# Reshaping an antibody interface with a Halogranum Amphi-Trp protein

An arginine at the end of a beta strand sits at the center of this site on the Amphi-Trp domain-containing protein from Halogranum. The starting antibody Fv meets it with both an aromatic ring and an acid.

Target sequence: MSKVTTLGELDVFDHVRVLLTDDTEIEGRATAIDYVPDERLRLELRPRHSGVRYELSAEHGGSRWSPVRVRRCDTEADAVEWESLGNVGGVSVRPDTSASV

Starting design: VH: QVQLPESGPRLVKPSETLSLTCSVSGEPMTDSFVEYTWIRQHPGKGLEWIGNIDVDGRAFYSPSLKTRLTISIDTSKNQFYLRLNSATAADTAVYYCARADQMIVADPDDPSYSNVWGQGTTVTVSS VL: DIVMTQSPLSLPVTPGEPASISCRSSQSLVYGSRFNLLDWYLQKPGQSPQLLIYLASNRASGVPDRFSGSGSGTYFTLKISRVEAEDVGVYYCMQNLRVPFTFGQGTKVEIK

Structure prediction before any mutation:
């Protein structure tokens, strides 16, 4: 299974754990998902009770997907600055199963 | 190895509160992906999910029990709790606690996908 | 609530022969277009339930390869390719797509 497909098919508020290729771990709930198969992936993760957000992105170059890149932004800073954290190595998802209708 | 012994009174009188403790050993309660779960099994019957709670204190309850049910967690004691008010004979069951790590993973070889159950404790509600 | 219905409820078996248990859900269990949030458990006599299969078809750690799961949407099957005496007990399917999580009624497997 592809990491890109797993990330692209998330539902909003699903809980995601990402292991970067340097073994750094990040986590958050999916809050925005832009996935076009064979073209692009972009999604945002927001950790609970945190002033940061993560952007995960990849592009399809005609024959294969790029690595999924991770950036971090402080959502409470005066200026928006994105810090590159590297590439996704592993992905784990816990679907949001709340009974809210 | 993670273990989840259940403890509490095994005999409860009708109208009183059924209270159980699950003591988690072998791991700290620090992973926000882990759900701590109560399940029960009536005599000679199947399994019934009661509810769960995570380390942040978010709880979900079975609708049939929700008005009488509280699940809580104390991460400093590595314990989570079941409180079922206004017990009746219909609450007689074996009660299990469990630790669930149910995740969809991109790599099917991920070894972190596991569920661990306690041994269960029988609670009898009898006048 | 999603209702889970197992068949058969009682399954006498001969060691060495195959066995099959079905599970139907009142709603689709598909998440993300291709994941089926359906687990199988075995409760051996006098024991707590143990996970056999997750996501409809993945064997849990330590589960022998004679156990296999299949199915999609609303219909799922657990198969044991060659039943052994240690496989006796009650088998449950469970959905974990939506709260309340629900179990099938159970299938009692016993040696005839």
């Amino acid at each position: 299974m592809s990491k890109v497909t797993t990330l692209g098919e998330l539902d909003v508020f699903d809980h995601v754990r990402v292991l970067l290729t340097d073994d750094t771990e990040i986590e958050g709930r999916a809050t925005a998902i832009d996935y076009v198969p064979d073209e692009r992936l972009r999604l945002e993760l927001r950790p609970r009770h945190s002033g940061v957000r993560y952007e995960l992105s990849a592009e399809h170059g005609g024959s294969r997907w790029s690595p999924v890149r991770v950036r971090r932004c402080d959502t409470e800073a005066d200026a928006v600055e994105w810090e590159s954290l590297g590439n996704v190595g592993g992905v784990s998802v816990r679907p949001d199963t709340s009974a809210s209708v | 190895q993670v273990q989840l012994p259940e403890s509490g009174p095994r005999l409860v009188k009708p109208s009183e509160t059924l209270s159980l403790t699950c003591s988690v050993s072998g791991e700290p309660m620090t992973d926000s992906f882990v759900e701590y779960t109560w399940i029960r099994q009536h005599p000679g019957k199947g399994l019934e999910w009661i509810g769960n709670i995570d380390v942040d204190g978010r709880a979900f309850y079975s609708p049939s029990l929700k008005t009488r049910l509280t699940i809580s967690i104390d991460t400093s004691k590595n314990q989570f709790y079941l409180r079922l008010n206004s017990a009746t004979a219909a609450d007689t069951a074996v009660y299990y606690c469990a630790r669930a790590d149910q995740m969809i993973v991109a790599d099917p070889d991920d070894p972190s996908y596991s569920n661990v159950w306690g041994q269960g404790t029988t609670v009898t509600v009898s006048s | 609530d999603i209702v889970m219905t197992q068949s058969p409820l009682s399954l006498p078996v001969t060691p060495g022969e195959p066995a099959s248990i079905s599970c139907r859900s009142s709603q689709s269990l598909v998440y993300g277009s291709r994941f089926n949030l359906l687990d199988w458990y075995l409760q051996k006599p006098g024991q707590s339930p143990q996970l056999l299969i997750y996501l409809a078809s993945n064997r849990a750690s330590g589960v022998p390869d004679r156990f296999s799961g299949s199915g999609s949407g609303t219909y799922f099957t657990l198969k044991i390719s060659r039943v052994e005496a240690e496989d006796v007990g009650v088998y449950y399917c469970m959905q974990n797509l939506r709260v309340p999580f629900t179990f099938g009624q159970g299938t009692k497997v016993e040696i005839k």

Every structure and outcome here is computed, and none has been measured. HC and LC mark the antibody's heavy and light chains, each numbered sequentially.

At the start, HC Phe33 and Glu35 engage target Arg94, while HC Ile104 and Ala106 in CDR-H3 form backbone hydrogen bonds with the same strand. CDR-L1 faces Thr6 and Glu9 on the target's helix, and CDR-H2 lies beside target Arg48.

## Step 1: HC phenylalanine 33 to tryptophan, HC aspartate 54 to tyrosine, LC asparagine 96 to valine

These three edits together are predicted to bind far more weakly than the start. HC Phe33 in CDR-H1 originally rests against target His15, Val16, Arg17 and Arg94, while the other two positions make little contact. The variant cannot be placed reliably, and no single edit can be blamed.

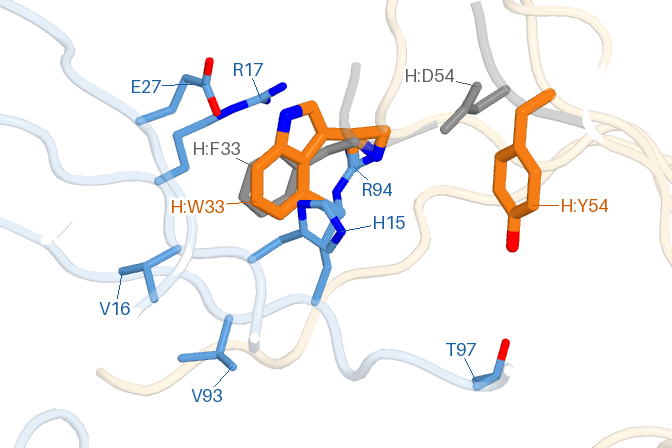
HC phenylalanine 33 to tryptophan and aspartate 54 to tyrosine, with old side chains gray, new ones orange, and target residues including His15, Arg17 and Arg94 blue. Throughout, dashed lines are the polar contacts of just the one model drawn; the description keeps to bonds found in a majority of the models.

## Step 2: HC phenylalanine 33 to tyrosine, HC isoleucine 104 to proline, LC tyrosine 31 to aspartate

The calculation strongly disfavors this combination and leaves its binding geometry uncertain. Proline lacks an amide hydrogen, so it could disturb HC Ile104's backbone pairing with target Val93. The rings facing target Arg94 and Asp14 also change, so the cause is unresolved.

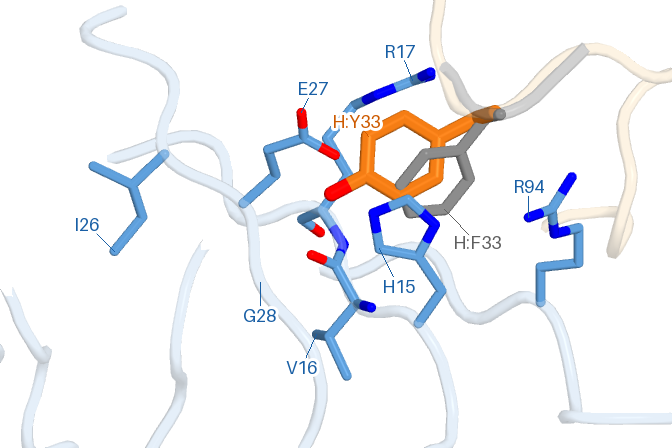
HC phenylalanine 33 to tyrosine, overlaid on the earlier pose near target His15, Arg17 and Arg94.

## Step 3: HC phenylalanine 33 to aspartate, LC arginine 34 to tyrosine, LC phenylalanine 35 to leucine

Much weaker binding is predicted for this set, with no dependable model of the complex. It removes two rings and the LC arginine that bonds to target Thr6 and Glu9. Any of these losses could matter.

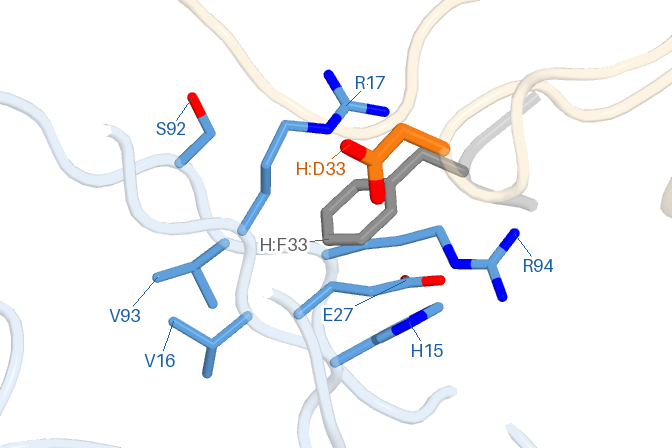
HC phenylalanine 33 to aspartate, overlaid on the earlier pose near target His15, Arg17 and Arg94.

## Step 4: LC valine 99 to threonine

Threonine here leaves predicted binding about the same. The CDR-L3 valine lies against target Thr97 and shares a backbone hydrogen bond with it. The similarly shaped threonine loses the packing but still bonds to that backbone. The starting sequence remains the working design.

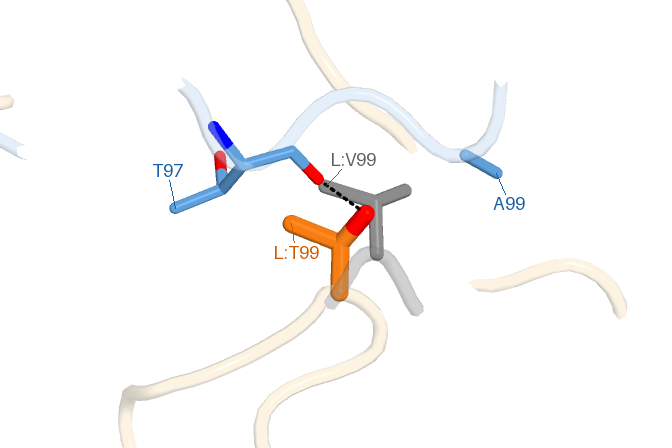
LC valine 99 to threonine beside target Thr97 and Ala99.

## Step 5: LC arginine 34 to phenylalanine, phenylalanine 35 to tyrosine, valine 99 to isoleucine

This trio is disfavored by the calculation. Phenylalanine cannot reproduce LC Arg34's hydrogen bond to target Thr6 or its salt bridge to Glu9. That may contribute, but the edits are not separated and the new contacts are uncertain.

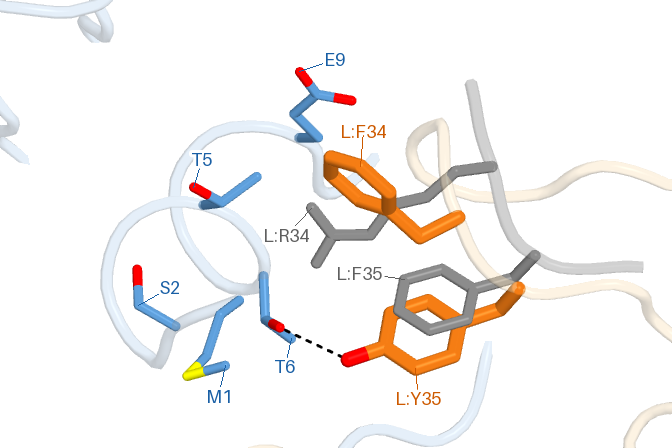
LC arginine 34 to phenylalanine and phenylalanine 35 to tyrosine near target Met1, Thr6 and Glu9.

## Step 6: HC isoleucine 104 to leucine

The leucine variant is predicted to bind much like the working design and is not kept. The backbone bond to target Val93 and the contact with Pro95 survive. Leucine adds packing against Val93, while HC Met103 loses its contact with target Ser92.

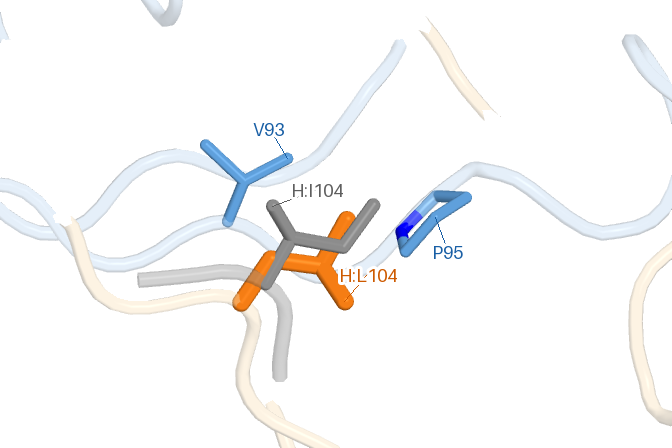
HC isoleucine 104 to leucine with target Val93 and Pro95.

## Step 7: HC valine 34 to isoleucine

The calculation is indifferent to isoleucine, so valine stays. Both residues only graze target Arg94, which suggests the extra carbon has little to engage.

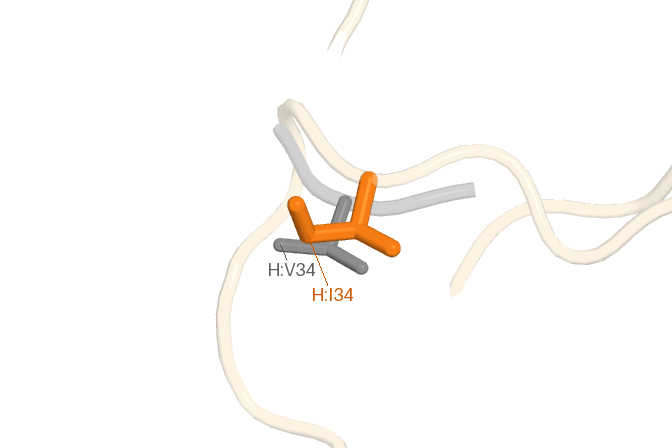
HC valine 34 to isoleucine, with no target residue near enough to draw.

## Step 8: HC arginine 58 to tryptophan

Tryptophan brings no clear change in predicted binding and is set aside. The original arginine sits near two like charges, target Arg29 and Arg48, whereas the neutral ring lies against Arg48. The contacts look more comfortable and do not explain the flat result.

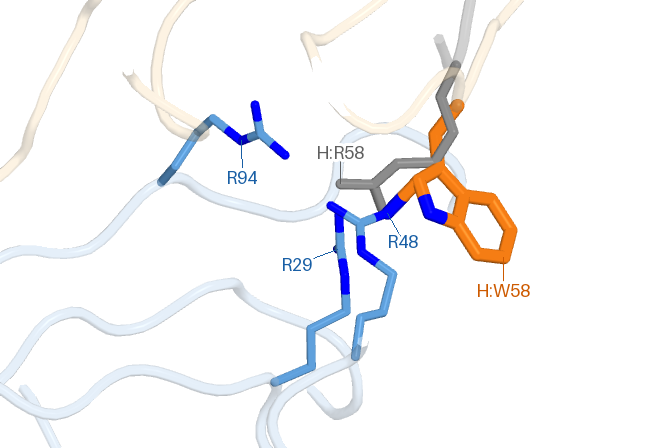
HC arginine 58 to tryptophan near target Arg29, Arg48 and Arg94.

## Step 9: HC serine 32 to proline

Predicted binding holds level with proline, and serine is retained. Serine makes only marginal contacts, while proline reaches target His15 and Arg48. Elsewhere, HC Ala106 loses its packing against target Lys3, possibly offsetting that gain.

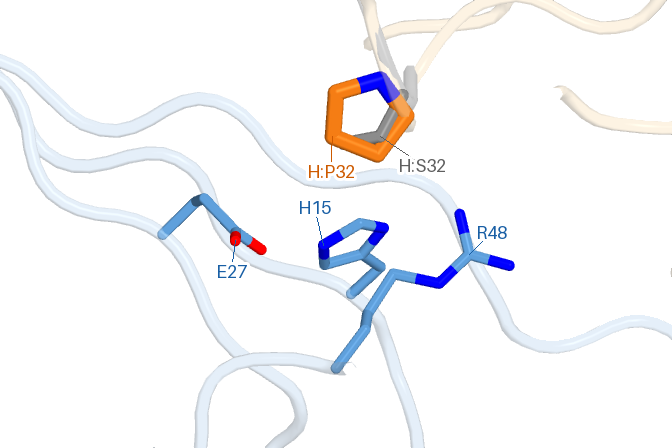
HC serine 32 to proline with target His15, Glu27 and Arg48.

## Step 10: LC glycine 32 to glutamate

With glutamate, the design is predicted to bind far more weakly. The glycine just brushes target Glu9, and the variant has no trustworthy placement. Repulsion from Glu9 and the target's nearby aspartates is a plausible cause.

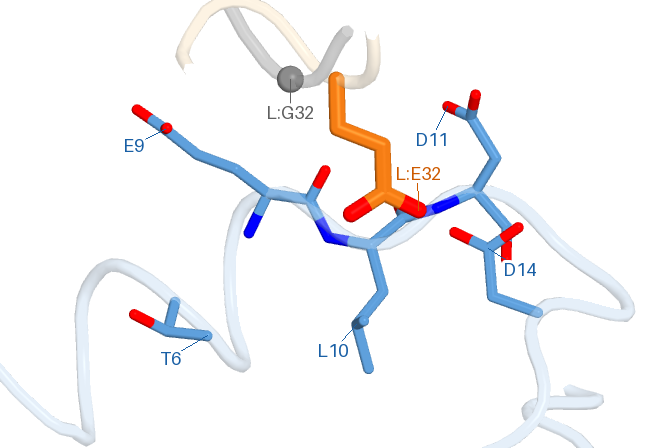
LC glycine 32 to glutamate, overlaid on the earlier pose near target Glu9, Leu10, Asp11 and Asp14.

## Step 11: LC phenylalanine 35 to leucine

This leucine edit alone is heavily disfavored by the calculation, and no reliable complex emerges. The ring's faint contact with target Thr6 does not explain so large an effect. It may instead support the shape of CDR-L1.

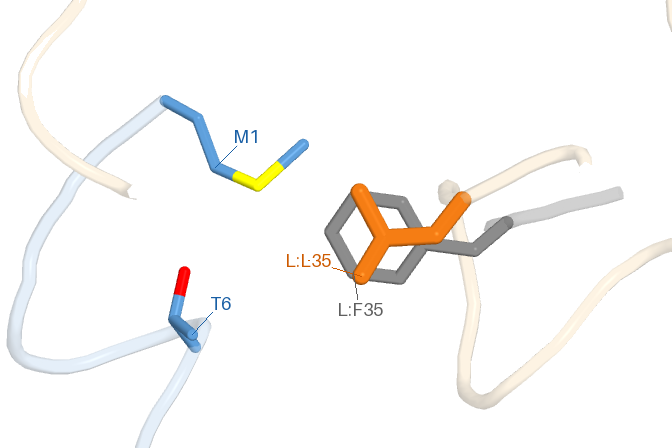
LC phenylalanine 35 to leucine near target Met1 and Thr6.

## Step 12: LC tyrosine 31 to aspartate

Aspartate by itself sharply weakens predicted binding. The tyrosine hydrogen-bonds to target Asp14 and rests against both Asp14 and Pro95. The variant's geometry is uncertain, but it probably gives up that packing and brings two acids together.

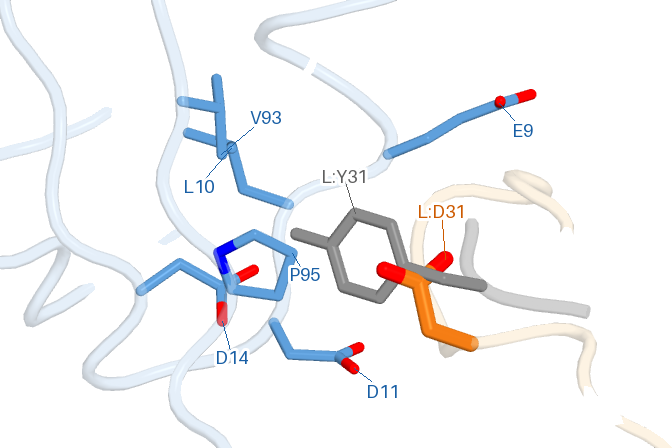
LC tyrosine 31 to aspartate, overlaid on the earlier pose near target Asp14 and Pro95.

## Step 13: LC glycine 32 to leucine

The leucine variant is predicted to bind far more tightly and becomes the working design. Where glycine offers almost nothing, leucine nestles against target Glu9 and Leu10. Taken with the glutamate result, this suggests a space that suits nonpolar bulk but not negative charge.

Other contacts shift too. HC Asp56 reaches target His49, LC Tyr31 meets target Arg94, and LC Arg98 bonds to the backbone of target Ala99. HC Ile104's packing with target Pro95 and LC Ser33's bond to target Glu9 are lost.

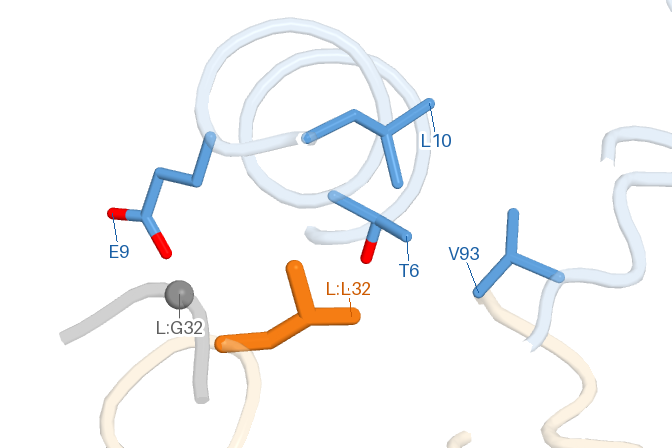
LC glycine 32 to leucine among target Thr6, Glu9, Leu10 and Val93.

## Step 14: HC alanine 106 to leucine

Against the new working design, this leucine makes little predicted difference and is not adopted. It trades alanine's contact with target Lys3 for packing against Val91, keeping the Thr6 contact and the backbone bond to Val91.

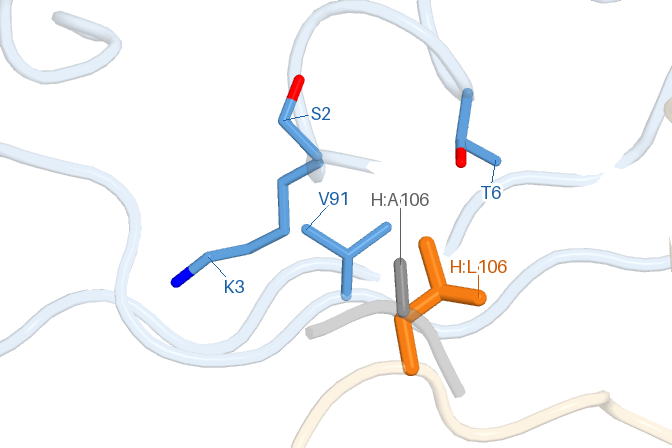
HC alanine 106 to leucine near target Lys3, Thr6 and Val91.

## Step 15: LC tyrosine 31 to valine

Valine is predicted to bind more weakly, so tyrosine stays. The short side chain loses the hydrogen bond to target Asp14 and the packing with Asp14 and Arg94, and scarcely reaches Pro95. Both replacements tried here suggest that tyrosine's reach and hydroxyl are useful.

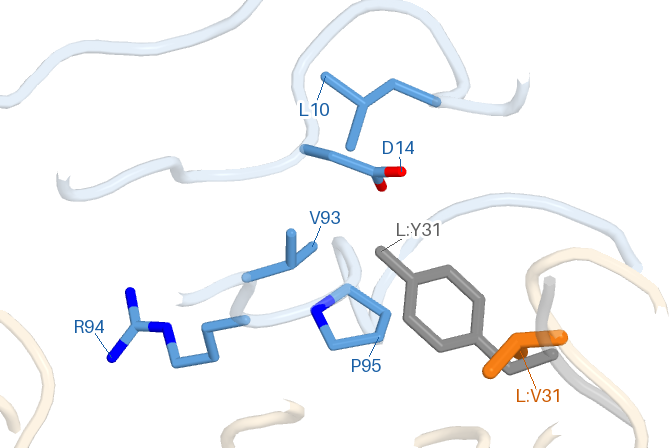
LC tyrosine 31 to valine with target Asp14, Arg94 and Pro95.

## Step 16: HC aspartate 56 to glutamate

The calculation neither favors nor disfavors glutamate, and the working design stands. Aspartate contacts target Arg48 and His49. The longer acid forms a salt bridge with Arg48 but leaves His49, perhaps an even trade.

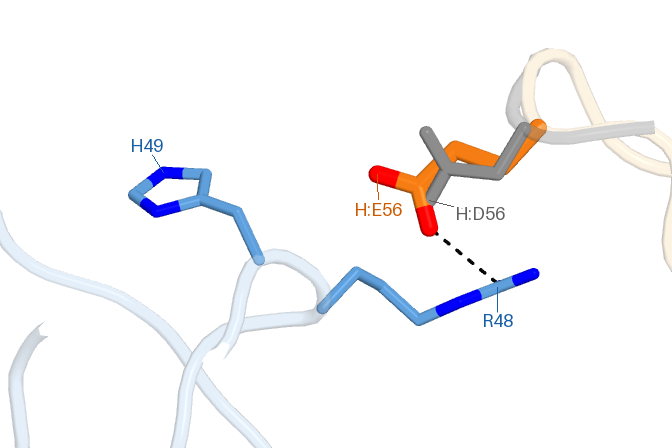
HC aspartate 56 to glutamate beside target Arg48 and His49.

## Step 17: HC methionine 103 to glutamate

Glutamate leaves expected affinity essentially unchanged and is not taken up. It preserves methionine's packing against target Ser92, adding a hydrogen bond there and a salt bridge to target Arg17. The cost of stripping water from the charge may cancel these gains.

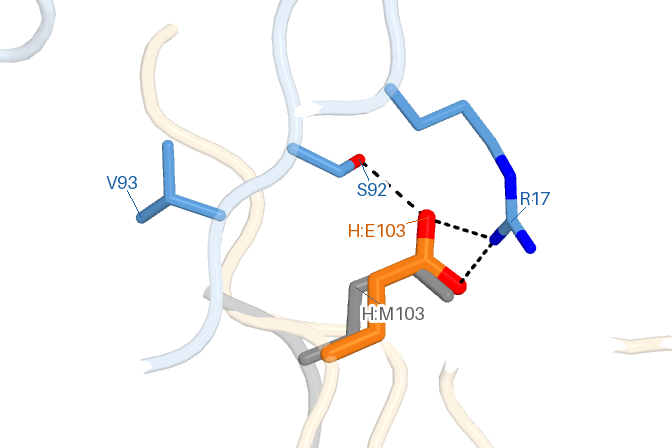
HC methionine 103 to glutamate with target Arg17, Ser92 and Val93.

## Step 18: HC glutamine 102 to lysine, methionine 103 to glutamate, alanine 106 to leucine

With these three CDR-H3 edits, the design is predicted to bind more tightly, and all are carried forward. HC Lys102 lies against target Arg94, which glutamine only skims. HC Glu103 again bonds to target Arg17 and Ser92, and HC Leu106 reaches target Val93 as well as Thr6 and Val91.

Elsewhere, HC Glu35 and Phe60 gain contacts with target Thr97, while losses include LC Tyr31's packing with target Arg94. The glutamate and leucine are each neutral alone, and the lysine is never tested alone, so the gain could come from the lysine or from the combination.

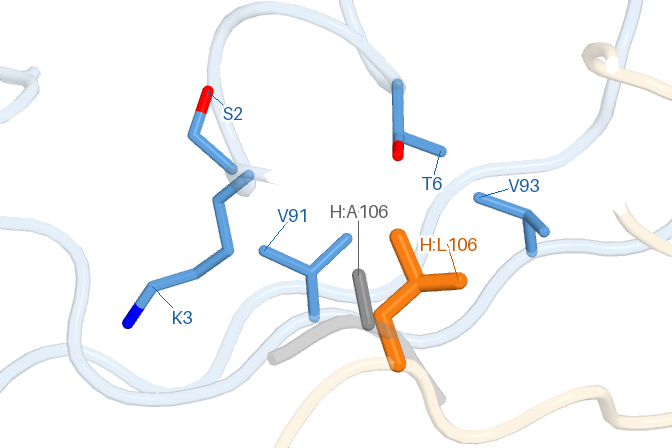
HC alanine 106 to leucine near target Thr6, Val91 and Val93.

## The resulting design and what the target wants

The best design comes from step 18 and carries LC Leu32 with HC Lys102, Glu103 and Leu106. It is predicted to bind far more tightly than the start.

Final design: VH: QVQLPESGPRLVKPSETLSLTCSVSGEPMTDSFVEYTWIRQHPGKGLEWIGNIDVDGRAFYSPSLKTRLTISIDTSKNQFYLRLNSATAADTAVYYCARADKEIVLDPDDPSYSNVWGQGTTVTVSS VL: DIVMTQSPLSLPVTPGEPASISCRSSQSLVYLSRFNLLDWYLQKPGQSPQLLIYLASNRASGVPDRFSGSGSGTYFTLKISRVEAEDVGVYYCMQNLRVPFTFGQGTKVEIK

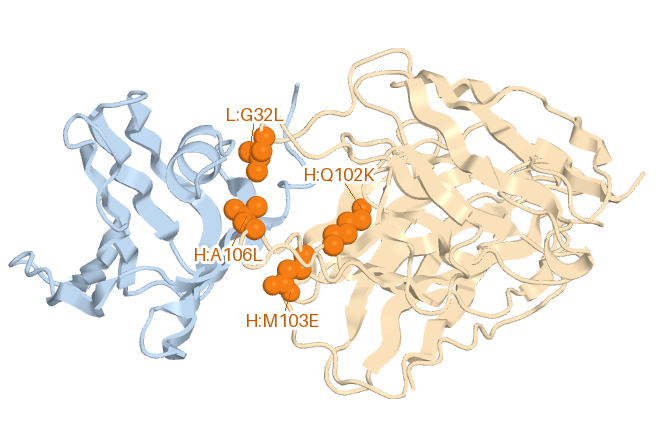
The final complex, with the target pale blue, the binder pale orange and side chains that differ from the start as orange spheres.

The predictions favor a binder that holds the target's strand and helix together. At the strand, the model places aromatic HC Phe33 and acidic HC Glu35 around target Arg94, and the acids HC Asp31 and Glu103 at target Arg17. Aliphatic residues at HC 104 and 106 pair through their backbones with target Val93 and Val91. HC Lys102, Glu103 and Leu106 are supported as a set.

The clearest single-position preferences lie in CDR-L1: a nonpolar leucine at LC 32 against target Glu9 and Leu10, tyrosine at LC 31 for target Asp14 and Pro95, and phenylalanine over leucine at LC 35.

The calculation argues against acids at LC 31 or 32. Replacing HC Phe33 or LC Arg34, or putting proline at HC 104, also looks risky, although those edits appear only in disfavored combinations. An extra contact or salt bridge alone often leaves predicted binding where it is.